Binder replacements against a DUF3291 domain-containing protein from Nostocales

The binder covers a largely hydrophobic helical stretch of the target, with charged residues at one end and tyrosine-bearing strands alongside. It is an 88-residue minibinder that meets this surface with two of its helices.

Target sequence: MFFVSSTYIQLKSPLYIPLVMFYLLRTALQVERASGKLNIRYRYMDRKYWTLSLWQDEASMKAYRNQGVHRQVMPKLSKWSSEAGFVNWYQESAKLPDWQIVEKRMQETGRRQQFGHFAG

Starting binder sequence: SEAVRREREIVRRVAGNFIDIAGTQVEELEEAIAEARRSGGSPSAIGEAAYTLFALRLFLPVLRVTTRLLLRRLERFEEREERRERRQ

Binder helix 1 runs from the target's E32 and R33, across M21, L24, L25, A28 and L29, to Y42, Y44 and Y49. Helix 2 covers the target's S13, P14, L15 and I17. Every structure here, and every gain or loss in binding, comes from computation, and none has been checked by experiment. Each candidate carries replacements made in the template, the best binder so far, and is compared with it.

1. Problem: How does the starting binder respond to R13→Y and Q25→L, both in helix 1? Solution: The candidate comes out behind in the prediction. Binder R13 had a salt bridge with target E32, while Q25 lay against target Y44 and Y49 and hydrogen-bonded to the latter. Tyrosine lacks the charge and leucine cannot make that bond, but the candidate has no reliably modelled placement, so neither replacement can be singled out.

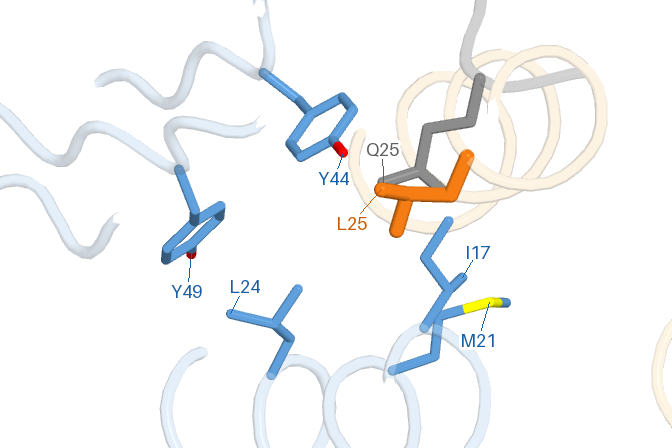
Q25→L near target Y44 and Y49, with the old side chain gray, the new one orange and target residues blue. These views use one predicted model apiece and draw its polar contacts as dashes; some don't hold up in repeat predictions, and the text doesn't count them.

2. Problem: What follows from E7→D, near the start of helix 1? Solution: The prediction is about level, and the template stays. Aspartate is one carbon shorter than glutamate but keeps both the negative charge and the salt bridge with target R33.

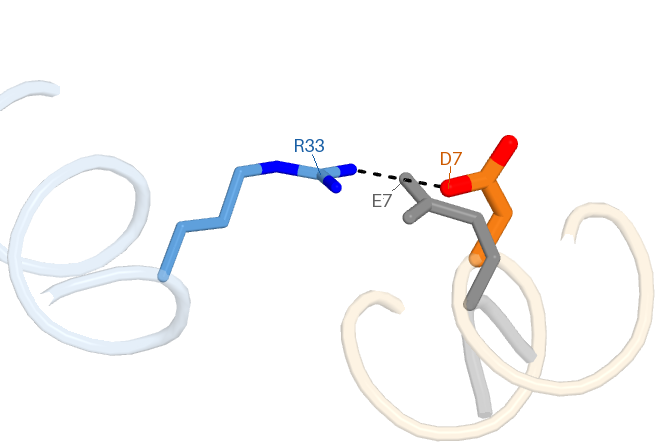
E7→D beside target R33.

3. Problem: What happens with Q25→Y in helix 1 and A55→I in helix 2? Solution: This pair comes out behind in the prediction. Binder Q25 had its hydrogen bond to target Y49, whereas A55 had no consistent partner. Both replacements add bulk and might crowd the interface, but the modelled complex is too uncertain to show new contacts or assign blame.

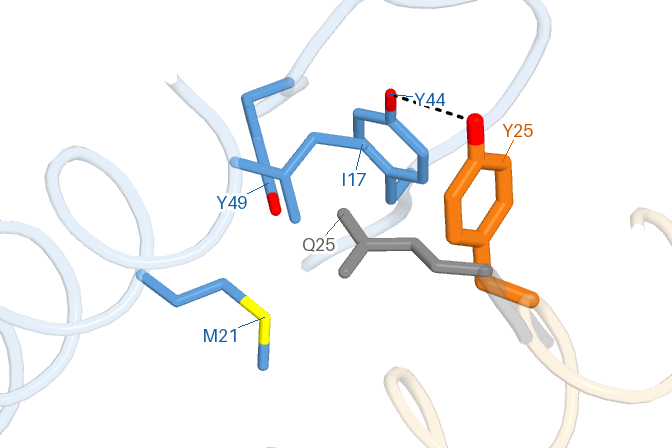
Q25→Y near target I17, M21, Y44 and Y49.

4. Problem: Does reversing a charge with E7→R matter? Solution: Predicted binding is about the same, so E7 remains. The salt bridge with target R33 disappears and arginine finds no lasting contact, which suggests that the bridge contributes little.

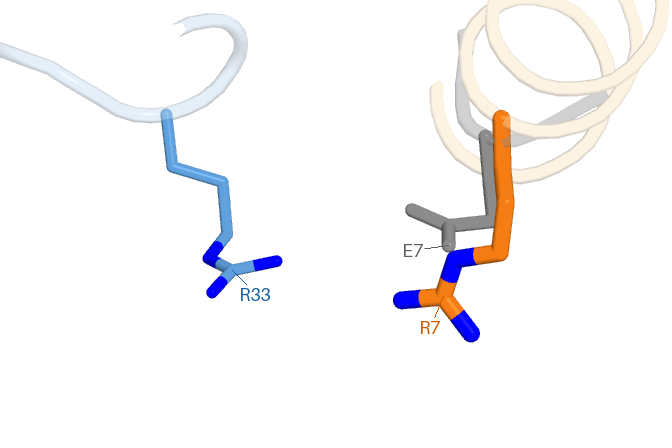
E7→R beside target R33.

5. Problem: How does E48→D in helix 2 fare? Solution: It draws roughly even with the template in the prediction and is not adopted. The shorter acid still touches target L15 but gives up the hydrogen bond to target S13. Elsewhere, binder I10 and R13 gain packing against target R33 and E32, respectively. The lost bond appears dispensable.

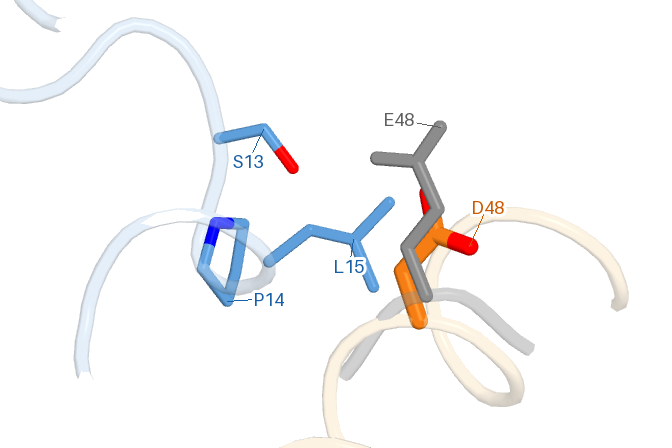
E48→D near target S13, P14 and L15.

6. Problem: What does Q25→H do on its own? Solution: The candidate comes out ahead in the prediction and becomes the template. Histidine keeps glutamine's contacts with target Y44 and Y49, including the hydrogen bond to Y49, and also reaches target I17. Binder T52 gains contact with target P18. A compact, polar ring probably suits this site because it offers a flat packing surface while still hydrogen-bonding.

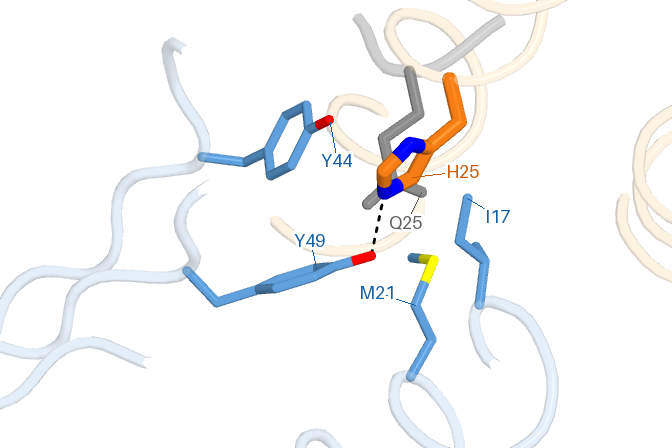
Q25→H among target I17, M21, Y44 and Y49.

7. Problem: What is the effect of T52→G with A55→S, about a turn apart in helix 2? Solution: Together they come out ahead in the prediction, and both join H25 in the template. Binder T52 had hydrogen-bonded to the backbone of target P14 and L15 and rested against P14, I17 and P18; glycine only grazes P14 and I17. Serine at 55 settles against target P18, which alanine merely brushed, and binder I21 gains contacts with target Y42, R43 and Y49. Removing threonine may let the helices seat better, although the credit cannot be divided between the replacements.

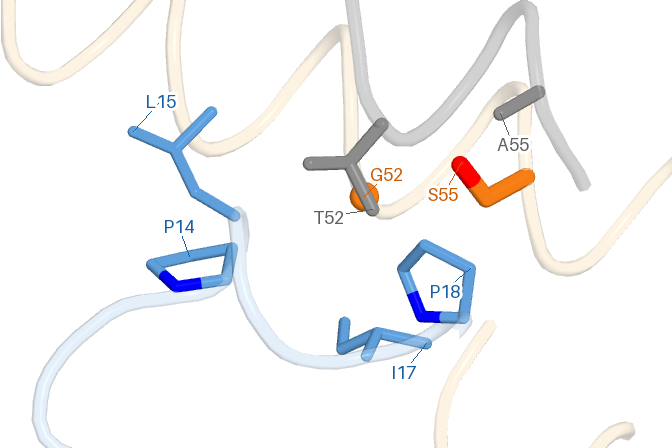
T52→G and A55→S beside target P14, L15, I17 and P18.

8. Problem: How does A22→K in helix 1 compare with the template? Solution: It comes out far behind in the prediction. Alanine lightly touched target M21, while lysine has no stable partner. Binder R13 gains packing with target E32, but binder F18 loses target A28, I21 loses target Y44, and E28 loses target R47. A long, charged side chain beside this hydrophobic surface plausibly disturbs the seating of the helix.

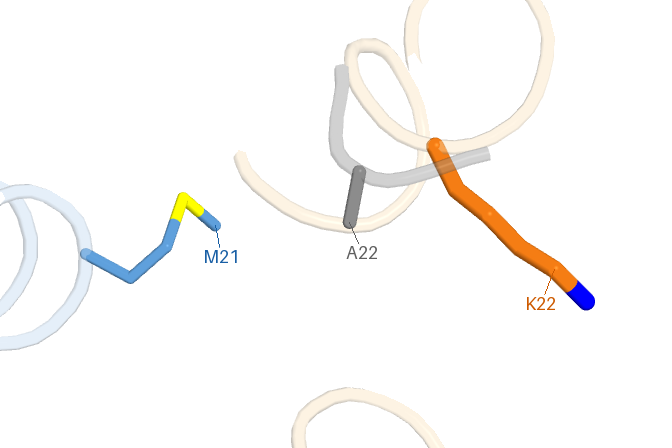
A22→K beside target M21.

9. Problem: What if A22→K is combined with Y51→L in helix 2? Solution: The prediction again puts the candidate far behind. Lysine still lacks alanine's light contact with target M21, and leucine keeps only target L15 of tyrosine's partners, L15 and P18. Binder V14 loses target E32, and binder I21 loses target Y44 and Y49. Since A22→K alone produces a large predicted loss, leucine's own effect is unclear.

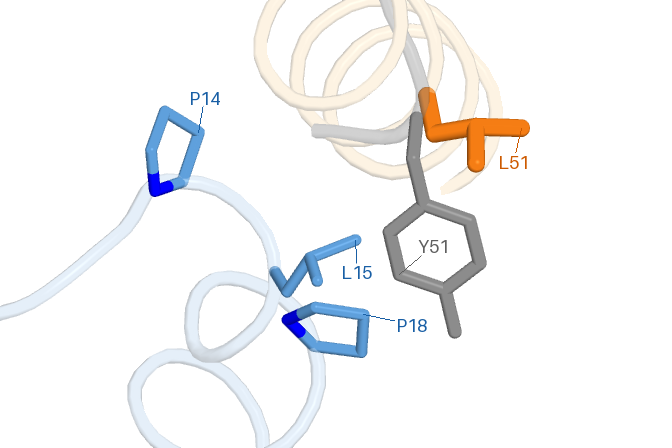
Y51→L near target P14, L15 and P18.

10. Problem: Where does S55→V in helix 2 leave the binder? Solution: It comes out behind in the prediction, so serine stays. Valine also meets target P18, but binder I21 loses target Y44, E28 loses target R47, and E48 loses its hydrogen bond to target S13. The branched side chain may be too bulky here, a reading compatible with the earlier candidate carrying I55.

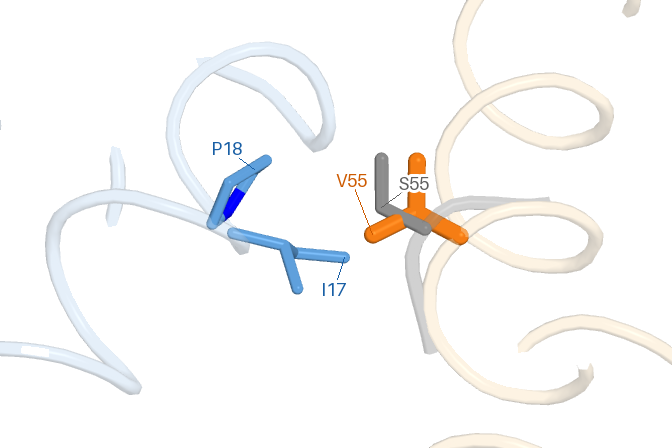
S55→V beside target I17 and P18.

11. Problem: What comes of N17→K, midway along helix 1? Solution: In the prediction, the lysine candidate comes out behind. Both side chains lie against target Y42, and binder I21 loses its contact with target R43. Added length or positive charge may be unwelcome, but the contacts do not settle the cause.

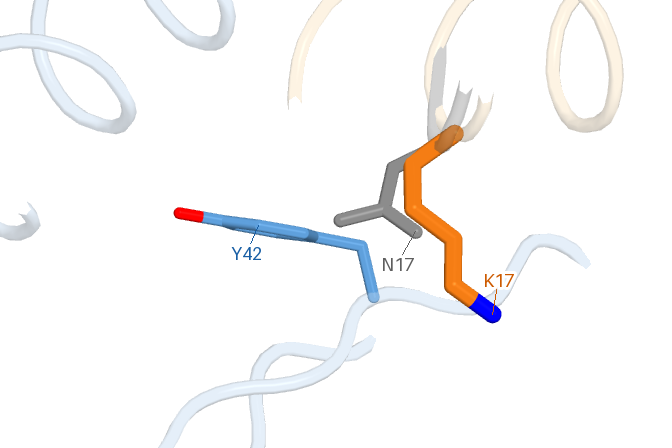
N17→K beside target Y42.

12. Problem: How does the small, neutral replacement E7→S perform? Solution: The predicted result is a near tie, leaving the template unchanged. Serine forms no regular contact in place of the salt bridge with target R33, and binder I21 loses target R43. As with arginine, the bridge seems optional.

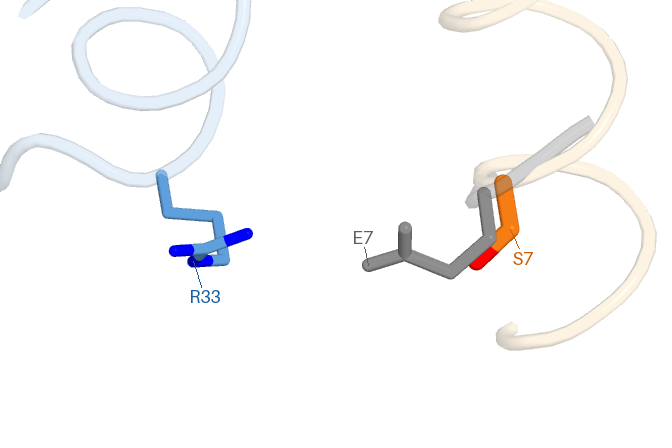
E7→S beside target R33.

13. Problem: What does a larger ring, Y51→W, do in helix 2? Solution: The candidate stays about level in the prediction, and tyrosine is retained. Tryptophan covers the same target residues, L15 and P18, and adds a hydrogen bond to the L15 backbone, while binder I21 loses target R43. An extra bond need not bring a net gain.

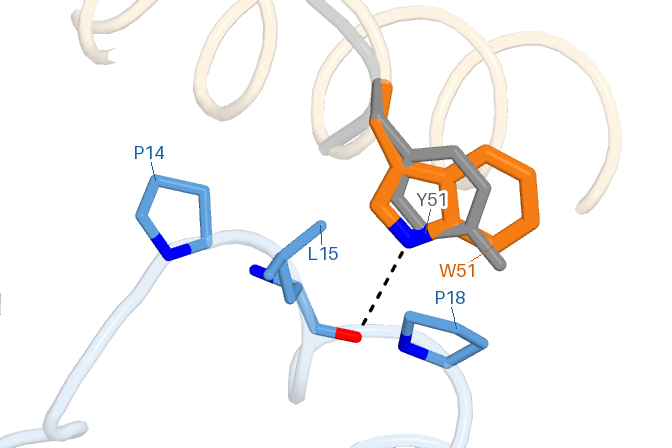
Y51→W near target P14, L15 and P18.

14. Problem: How does F18→M in helix 1 turn out? Solution: Methionine comes out ahead in the prediction and enters the template. Phenylalanine touched target M21, L24, L25 and A28; methionine keeps just L24 and L25. Binder R13 gains packing with target E32, while binder V14 loses E32 and binder E28 loses target R47. The contacts alone do not explain the gain, though a slimmer hydrophobic chain may fit more comfortably than a rigid ring.

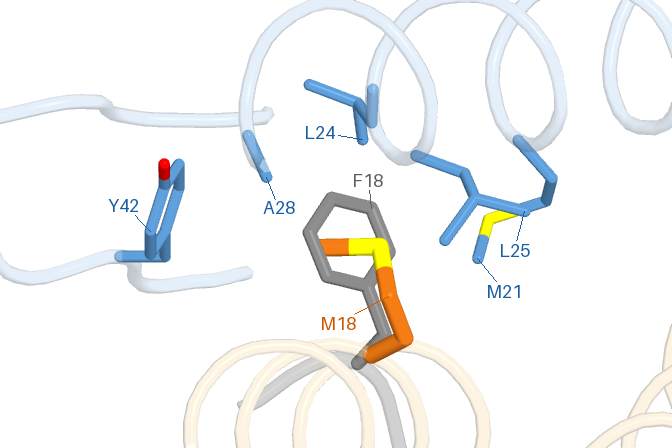
F18→M among target M21, L24, L25, A28 and Y42.

15. Problem: What results from pairing E7→D in helix 1 with E48→Q in helix 2? Solution: Little separates candidate and template in the prediction, and neither replacement is kept. Aspartate preserves the salt bridge with target R33. Glutamine preserves the hydrogen bond to target S13 and the contact with L15, so these apparently need no charge.

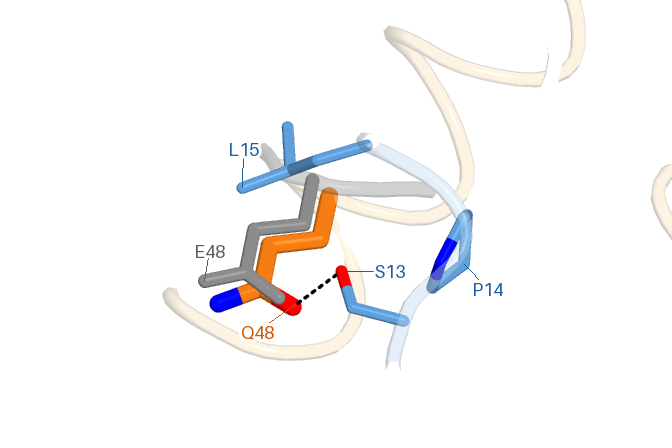
E48→Q near target S13, P14 and L15.

16. Problem: How does M18→L in helix 1 compare? Solution: The two come out roughly even in the prediction, so methionine stays. Leucine nestles against the same target residues, L24 and L25, suggesting that a medium-sized hydrophobic side chain matters more than methionine's sulfur.

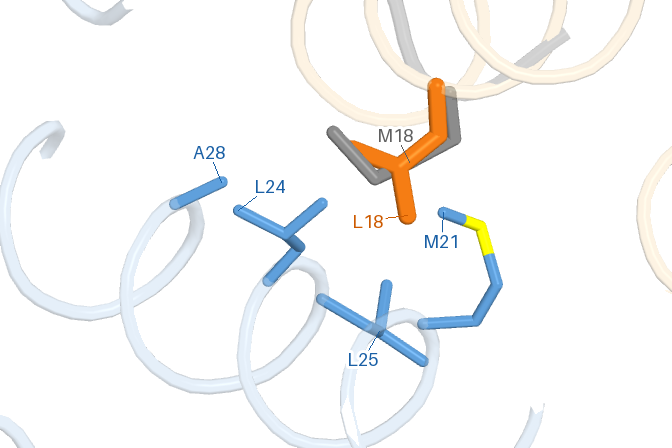
M18→L near target M21, L24, L25 and A28.

17. Problem: What happens with A22→S in helix 1? Solution: Predicted binding hardly changes, and alanine remains. Serine skims target M21 just as alanine does. A small polar group seems acceptable here, so lysine's difficulty probably lies in its length or charge.

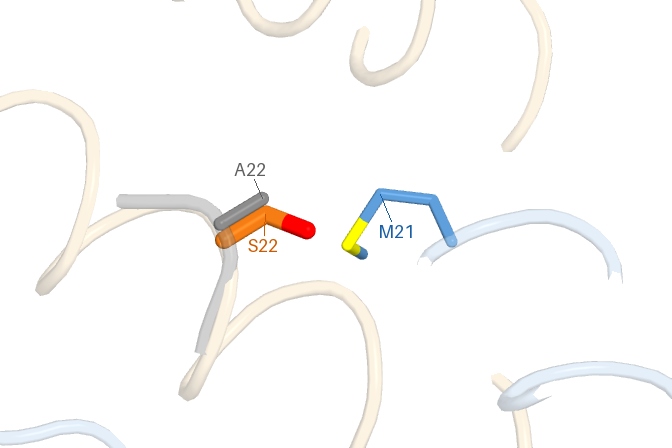
A22→S beside target M21.

The best design is candidate 14, carrying F18→M, Q25→H, T52→G and A55→S. It comes out far ahead of the starting binder in the prediction, with a confidently modelled interface.

Final binder sequence: SEAVRREREIVRRVAGNMIDIAGTHVEELEEAIAEARRSGGSPSAIGEAAYGLFSLRLFLPVLRVTTRLLLRRLERFEEREERRERRQ

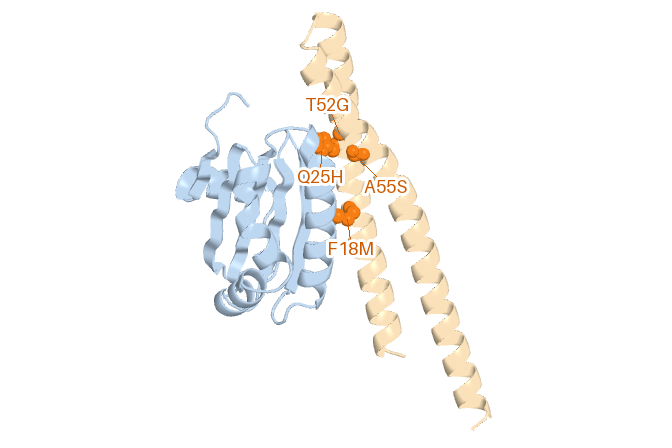
The final complex, with the target pale blue, the binder pale orange and side chains that differ from the start shown as orange spheres.

On helix 1, the predictions favor methionine or leucine at binder position 18, against target L24 and L25, and histidine at 25, which in the final model touches target I17 and hydrogen-bonds to Y44 and Y49. Binder N17, I21, T24 and E28 also line the target's tyrosines, while V14 covers target A28 and L29, and R13 pairs with target E32. Of these supporting positions, only 17 is tested alone.

On helix 2, the predictions favor the small pair G52 and S55 near target P14 and P18, and accept tyrosine or tryptophan at 51. Binder L56 and F59, both untested, supply hydrophobic contact with target M21. Position 7 tolerates acidic, basic or neutral side chains, and 48 accepts either acid or glutamine.

The predictions argue against valine at binder position 55, lysine at 17 and, most strongly, lysine at 22, where they favor a side chain as small as alanine or serine.